# Designing a minibinder for a PRC-barrel protein

The target was a PRC-barrel domain-containing protein from Ktedonobacterales, possibly a single domain of it.

Target sequence: MQATPTTKKWSDIKGLAAVTMDMGKRVGTIDDFYLDIQTHIVPGFVVKTGLIGHRSMLTNAIQGIGDDALTFTNEDALIKEGDEPILKSAFKGRDILGYRVLSEGGTVVGTLGNIILSINLPQGIMVTGYELTGGLRERFSNRYPTFTIQQIVRYGQDVLVVPDAVAVELMK

Starting minibinder: MSPEELRQLFFAAQAEFNLRYIRIDLEKEPSEENYERHERKLRKIFGGYSEEELEYVLRRLREVWEEVRR

Co-folded model of the target and the binder:
């Protein structure tokens, strides 16, 4: 029986302990993610190891992502980004967070603040939507405008473009 | 989005993602051994999908291989 995909936001994953399944060893924390913008697949994560160290982990090494930890096979799954072409060519989450969102008509809608993920392990992890930043009102209510990947007209150099109708809904 | 629509979107995205990187690797090493290695990987990745979906992905792999061979 295939498990139902779960939904998490990037903010729910950033900072999770990365723990090996073979030894139960905490090797670091999840610091960033990789994104293939052509397919919306998340091929891997950046793991902060120690004070200044970073390694990468392919999504195919992940066993589970819970509320407190991300579990993965073993320490050998931690690799250098430069050794994996899939990761070298991918965008990083920190580069996409902060993108401006524009309507096709040229109106600035807002700024990306979070990313909505569908987790369907072991098959993979996919971005399904984005969440805009908000001000004090949104933070108190924890209700931020969101849109789906199907509502993106195009990825620009440092912006995302959505249809005018979507922009209207996002601004109300 | 319905669960079935999400499953289909995910399948299509995973297929395209994997096939793109396989093409790059096959272009660097166009050997039958490398092709067979990628076939085994796809069978593992897509083993949780239907037989029809798996056969689709494997057909696409054969098409990529035929395009890469000299």
């Amino acid at each position: 029986m295939q498990a139902t995909p779960t939904t998490k936001k990037w903010s729910d994953i950033k900072g999770l302990a990365a723990v090996t399944m073979d030894m139960g060893k905490r090797v670091g924390t999840i610091d960033d993610f990789y994104l293939d913008i052509q397919t919306h697949i998340v091929p891997g994560f950046v793991v902060k190891t120690g004070l200044i160290g970073h390694r990468s982990m392919l999504t195919n090494a992940i066993q589970g992502i819970g509320d407190d930890a991300l579990t993965f096979t073993n320490e050998d799954a931690l690799i250098k980004e430069g050794d994996e072409p899939i990761l070298k060519s991918a965008f990083k989450g920190r580069d996409i967070l902060g993108y401006r969102v524009l309507s096709e008509g040229g109106t600035v809608v807002g700024t990306l603040g979070n990313i909505i993920l569908s987790i369907n392990l072991p098959q993979g992890i996919m971005v399904t939507g984005y969440e805009l930043t908000g001000g004090l009102r949104e933070r108190f209510s924890n209700r931020y405008p969101t849109f789906t990947i199907q509502q993106i007209v195009r990825y620009g150099q440092d912006v995302l473009v959505v249809p005018d109708a979507v922009a209207v809904e996002l601004m109300k | 989005m319905s669960p079935e629509e999400l499953r289909q979107l995910f399948f299509a995205a995973q297929a395209e993602f994997n096939l793109r990187y396989i093409r790059i690797d096959l272009e660097k090493e166009p050997s039958e051994e490398n092709y067979e290695r990628h076939e085994r990987k796809l069978r593992k990745i897509f083993g949780g999908y239907s037989e029809e979906e798996l056969e689709y992905v494997l057909r696409r792999l054969r098409e990529v291989w035929e395009e890469v061979r000299r």

Every structure and binding effect described here was computed, and none was measured.

## Along the first helix

The first step made two changes in the binder's first helix, L9->D and F10->R. L9 had rested against the target's M126, and F10 against its N120, Q123, G124, I125 and M126. In this variant, the predicted bond with the target was about as strong as in the starting design, which remained the running best.

Neither new residue kept a consistent contact, and the binder adopted a different pose. The tie therefore said little about whether the original site could accept charged side chains.

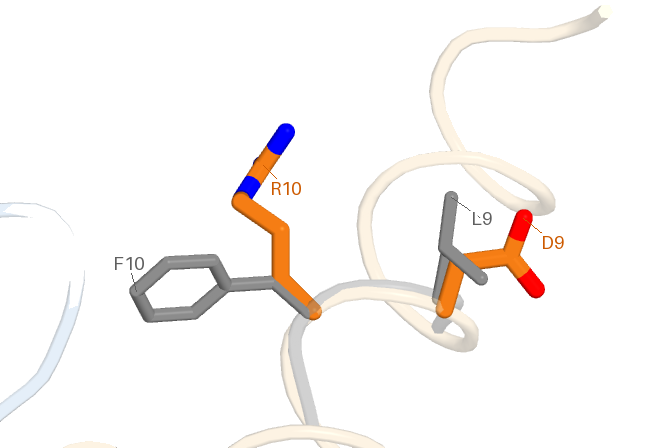
F10->R and L9->D, with the old binder laid onto the new pose, old side chains in gray and new ones in orange; target residues, blue in these close-ups, are too distant to appear here. In every panel, a dashed line is a polar contact in that particular model; the discussion ignores those that don't recur across predictions.

Next came F10->M with Y21->H, replacing the ring on the target's N120 to M126 stretch and a tyrosine that touched its I86. For binding, the pair was predicted to be beneficial, and it became the running best.

M10 lay against the target's N120, G124 and M126, while H21 kept the I86 contact. The binder's L6 also picked up the target's P5 and S118. Flexible methionine may have let the helix settle more closely, but neither change was tested alone.

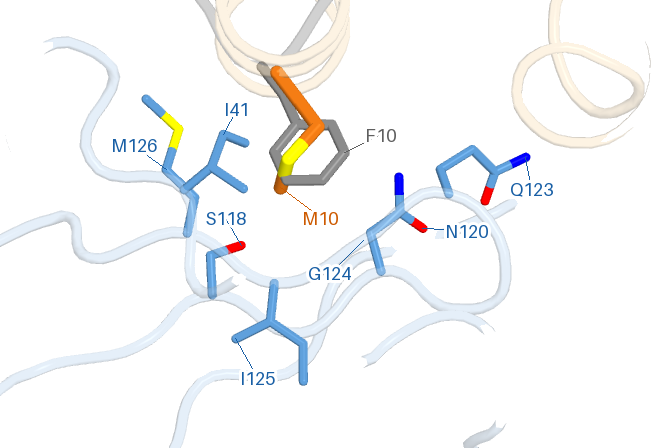
F10->M, shown with target residues I41, S118, N120 and Q123 through M126.

Q14->V replaced a binder glutamine that touched the target's I41 and hydrogen-bonded to the backbone of its Q123. Applied to this binder, the change was predicted to be neutral, and Q14 stayed. Valine only grazed those two residues and had no side-chain group to make the hydrogen bond, so that bond appeared dispensable here.

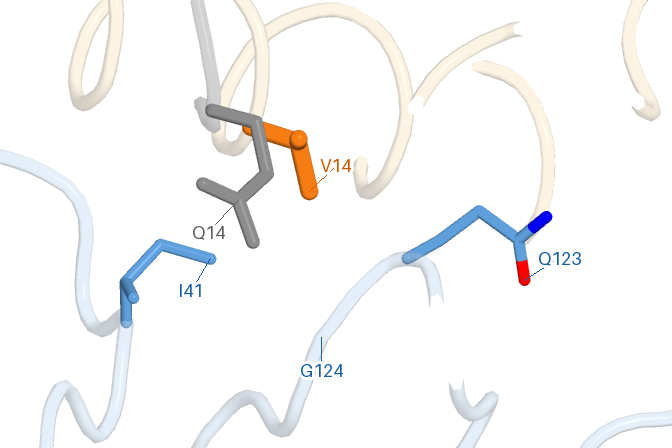
Q14->V beside the target's I41, Q123 and G124.

F17->N changed a binder residue that sat against the target's D36, T39, I41, P43 and I86. With this change, predicted binding weakened sharply, and it was dropped. The variant could not be placed on the target reliably, leaving no contacts to interpret. A small polar amide was probably a poor substitute on a patch built partly from isoleucines and proline.

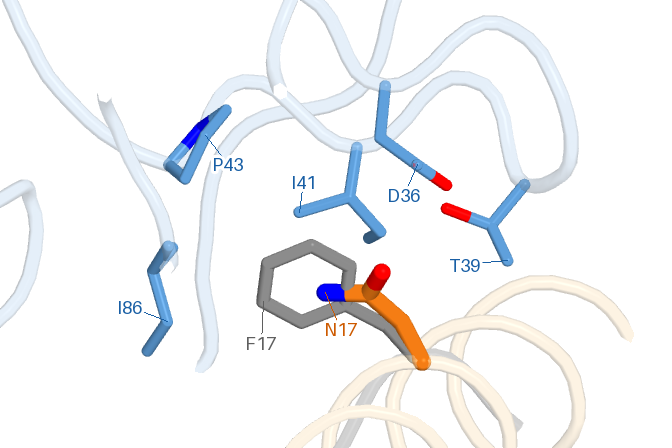
F17->N laid onto the earlier design's pose, with the target's D36, T39, I41, P43 and I86.

A13->G removed the binder methyl group that touched the target's T39, I41 and M126. My read on the prediction was no real difference in affinity, and A13 stayed. Glycine just brushed T39 and I41, suggesting that the methyl had added little.

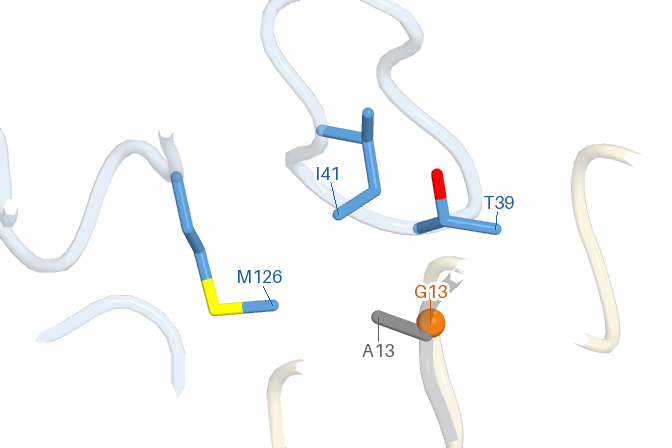
A13->G near the target's T39, I41 and M126.

## The loop beside the target's Q123

Y49->F took the hydroxyl off a binder loop residue that leaned on the target's Q123. In this variant, the modelled bond with the target was stronger, making it the new running best.

F49 kept that contact, and the binder's M10 now reached Q123 too. Burying a hydroxyl without a good partner costs energy, so removing it may have allowed a snugger fit, though the contacts alone did not establish that.

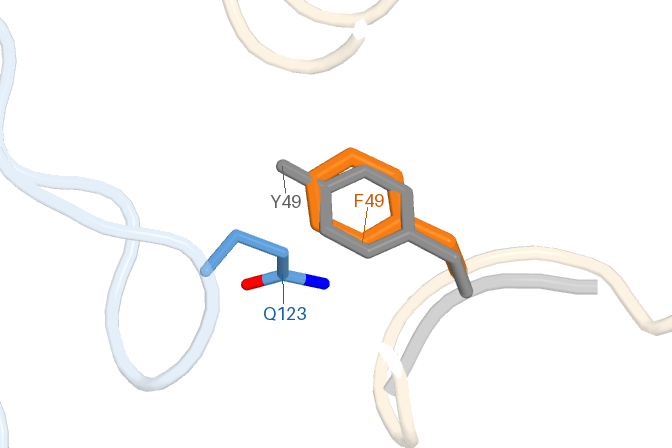
Y49->F next to the target's Q123.

## The helix face at positions 10, 17 and 20

R20->S replaced a binder arginine that formed a salt bridge with the target's D36 and both touched and hydrogen-bonded to its Q38. For binding, the change was predicted to be detrimental, so R20 was retained. Serine made no lasting contact, presumably because it lacked both the reach and the positive charge to engage that polar pair.

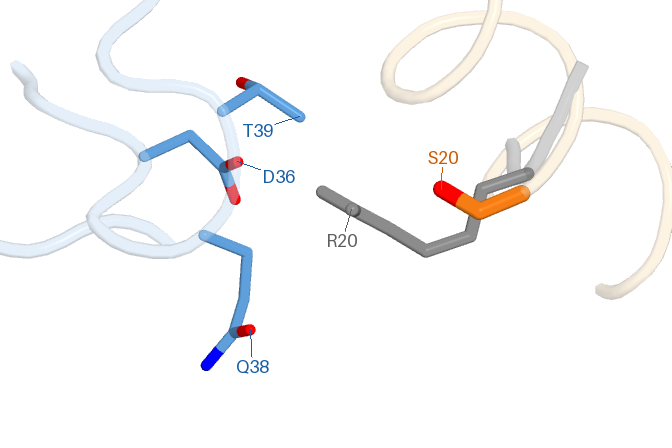
R20->S with the target's D36, Q38 and T39.

F17->L returned to the binder ring lying across the target's D36, T39, I41, P43 and I86. Applied to the running best, it was predicted to benefit binding and was carried forward.

Leucine touched only D36, I41 and I86, but the binder's H21 gained a hydrogen bond to the target's S89. Unlike asparagine, leucine kept the site hydrophobic, and its smaller bulk may have helped H21 approach.

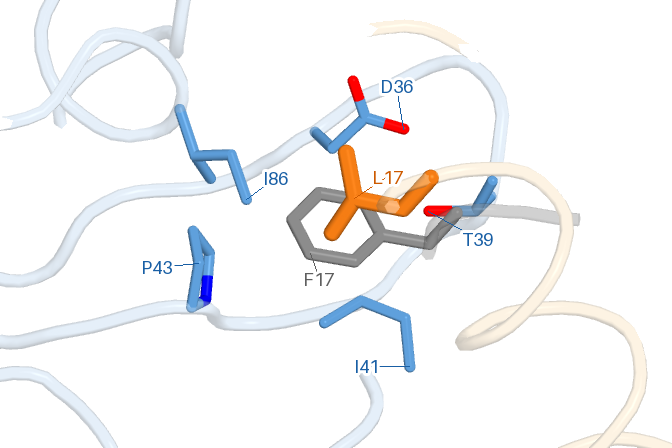
F17->L among the target's D36, T39, I41, P43 and I86.

The following step combined M10->R with L17->F. The binder's M10 had been covering the target's Q123 through M126, and L17 its D36, I41 and I86. With both changes, the computed interaction weakened greatly, and the pair was discarded.

R10 touched the target's N120 and hydrogen-bonded to its Q2 instead. F17 regained its old contacts and the binder's A13 met the target's M126, but two hydrogen bonds disappeared: binder H21 to target S89, and the binder's G48 backbone to target Q123. Both changes may have contributed. Arginine at position 10 had earlier been part of a tie, but in a different pose and against a different running best.

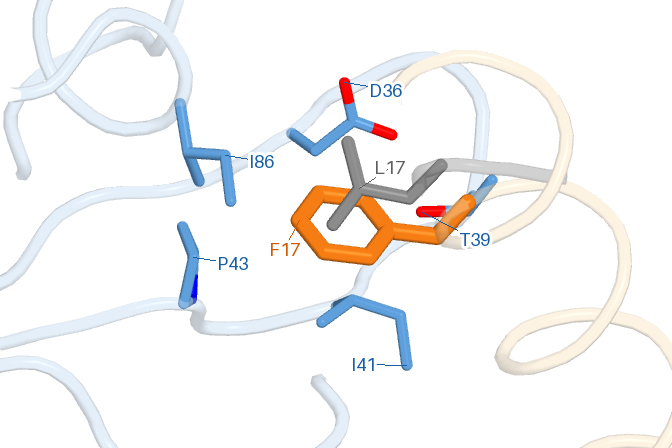
L17->F with the target's D36, T39, I41, P43 and I86.

M10->A shortened the binder side chain spanning the target's Q123 through M126. My read on this prediction was a large loss in affinity, so M10 stayed. Alanine made only glancing contact with the target's I41 and M126 and was probably too short to cover the patch.

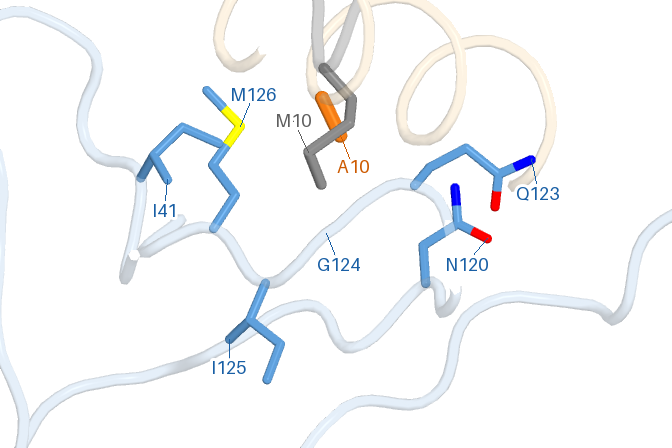
M10->A near the target's I41, N120 and Q123 through M126.

## The tip and middle of the helix

P3->L altered the start of the binder's first helix, where proline had no regular contact with the target. In this variant, the predicted bond was about as strong as in the running best, which stood. Leucine reached the target's P5, but that peripheral contact apparently counted for little.

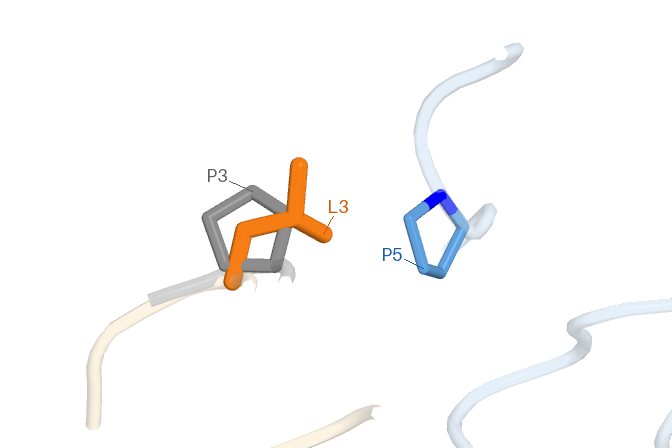
P3->L beside the target's P5.

L17->A trimmed the binder side chain touching the target's D36, I41 and I86. For binding, it was predicted to be strongly detrimental and was not kept.

Alanine touched T39 and I41 but no longer D36 or I86, and the binder's A13 lost the target's I41. A new salt bridge from the binder's K41 to the target's E84 did not compensate. Position 17 seemed to need hydrophobic bulk, which leucine and phenylalanine supplied and alanine and asparagine did not.

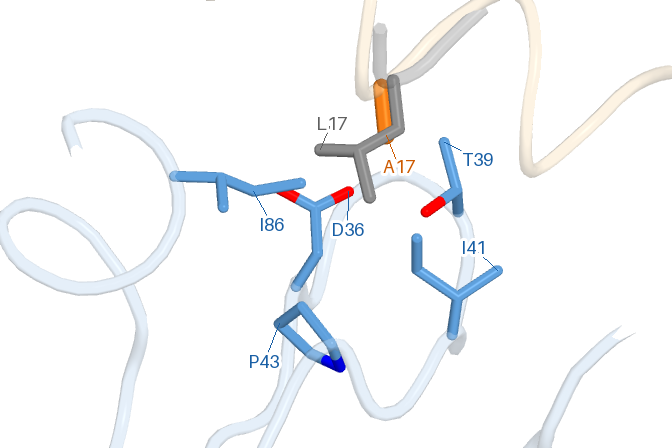
L17->A with the target's D36, T39, I41, P43 and I86.

## The loop and its neighboring contacts

G48->R and F49->L changed adjacent binder loop residues. G48 had hydrogen-bonded through its backbone to the target's Q123, and F49 had rested on the same residue. Applied together, they were predicted to harm binding, and neither was kept.

R48 touched the target's P122 but lost the hydrogen bond, while L49 still met Q123. The binder's R7 gained the target's Q123, and its M10 traded the target's I125 for N120. The loss could have come from the missing bond, the missing ring or both.

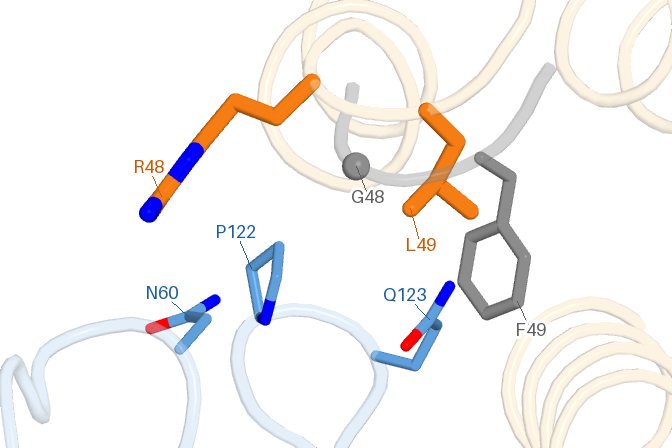
G48->R and F49->L near the target's N60, P122 and Q123.

M10->Q put a polar side chain of similar length where the binder's methionine covered the target's Q123 through M126. With this change, modelled binding weakened, so methionine remained. Glutamine hydrogen-bonded to the backbone of the target's G124 but gave up the broader packing. In this pose, nonpolar coverage seemed to be worth more than that bond.

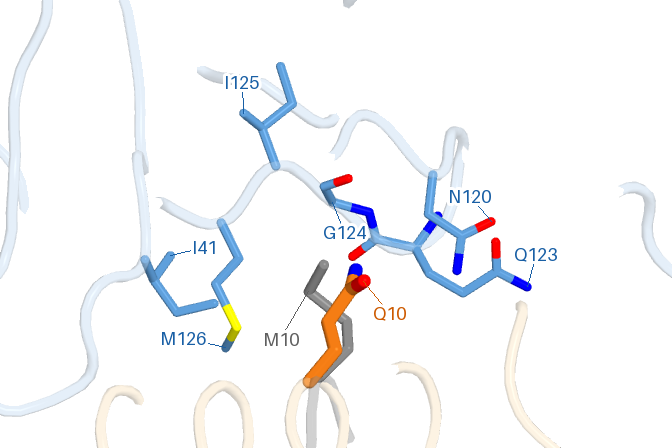
M10->Q with the target's I41, N120 and Q123 through M126.

Q14->L was paired with H21->K. The binder's Q14 had touched the target's I41 and bonded to its Q123 backbone, while H21 had touched its I86 and bonded to its S89. My read on the computed result was a steep loss in affinity, and the running best stood.

No dependable pose emerged, so contacts could not explain the drop. The earlier tolerance of valine at position 14 cast some suspicion on the lysine, but leucine is larger than valine and could also have been responsible.

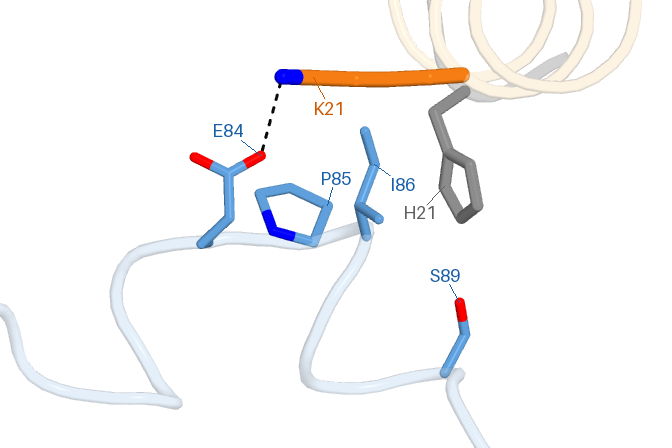
H21->K near the target's E84, P85, I86 and S89.

G48->S added a small polar side chain to the binder glycine whose backbone bonded to the target's Q123. In this variant, predicted binding was about as strong as before, and G48 stayed. The hydrogen bond survived, suggesting that the loop had room for serine.

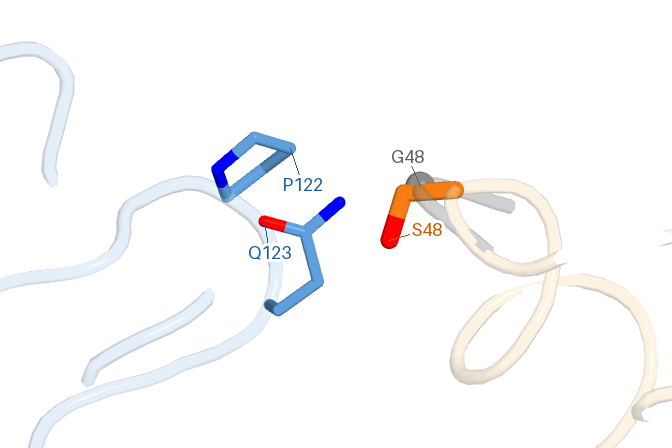
G48->S beside the target's P122 and Q123.

G48->A placed a methyl group on that same binder glycine, again at the backbone bond to the target's Q123. For binding, it was predicted to be neutral and was not adopted. Alanine preserved the bond and touched the target's P122 and Q123, while the binder's R7 reached the target's Q2. Those extra contacts brought no clear gain.

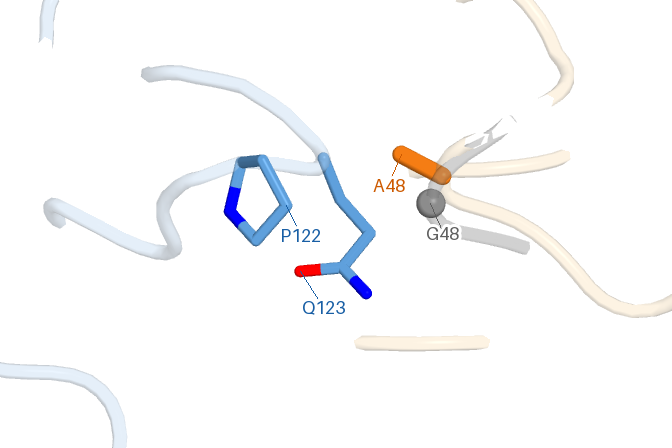
G48->A beside the target's P122 and Q123.

## The whole interface

The best design overall carried F10->M, Y21->H, Y49->F and F17->L. Its interface was modelled with confidence, and it was predicted to bind far better than the starting design.

Final minibinder: MSPEELRQLMFAAQAELNLRHIRIDLEKEPSEENYERHERKLRKIFGGFSEEELEYVLRRLREVWEEVRR

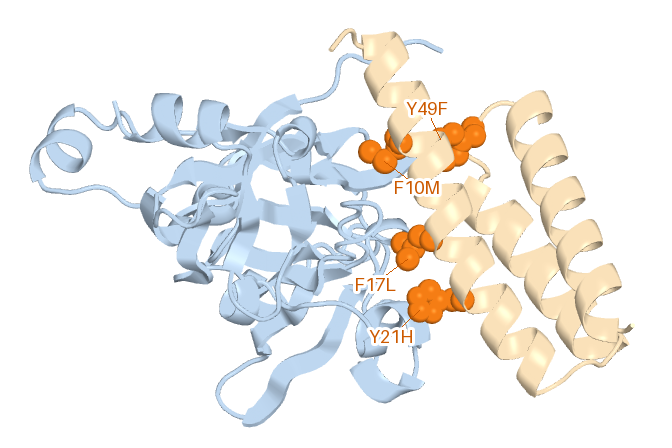
The final complex, with the target in pale blue, the binder in pale orange and side chains that differ from the start as orange spheres.

The predictions favored two hydrophobic anchors on the binder's first helix: methionine at position 10, across the target's Q123 through M126, and leucine at position 17, against its D36, I41 and I86. They argued against alanine at either site, glutamine at 10 and asparagine at 17. Phenylalanine was workable at 17, but less favored than leucine.

Further along the helix, they favored a long, positive arginine at binder position 20 for the target's D36 and Q38. Histidine at 21 fitted beside the target's I86 and S89, though its own contribution was never isolated. In the binder's loop, they preferred phenylalanine to tyrosine at 49, and glycine, serine or alanine at 48, each of which preserved the backbone bond to the target's Q123.

Binder positions 3, 13 and 14 each tolerated a single change without predicted benefit. The combinations to avoid were M10->R with L17->F, G48->R with F49->L, and Q14->L with H21->K. Above all, the predictions favored keeping both hydrophobic patches covered and the salt bridge to the target's D36 intact.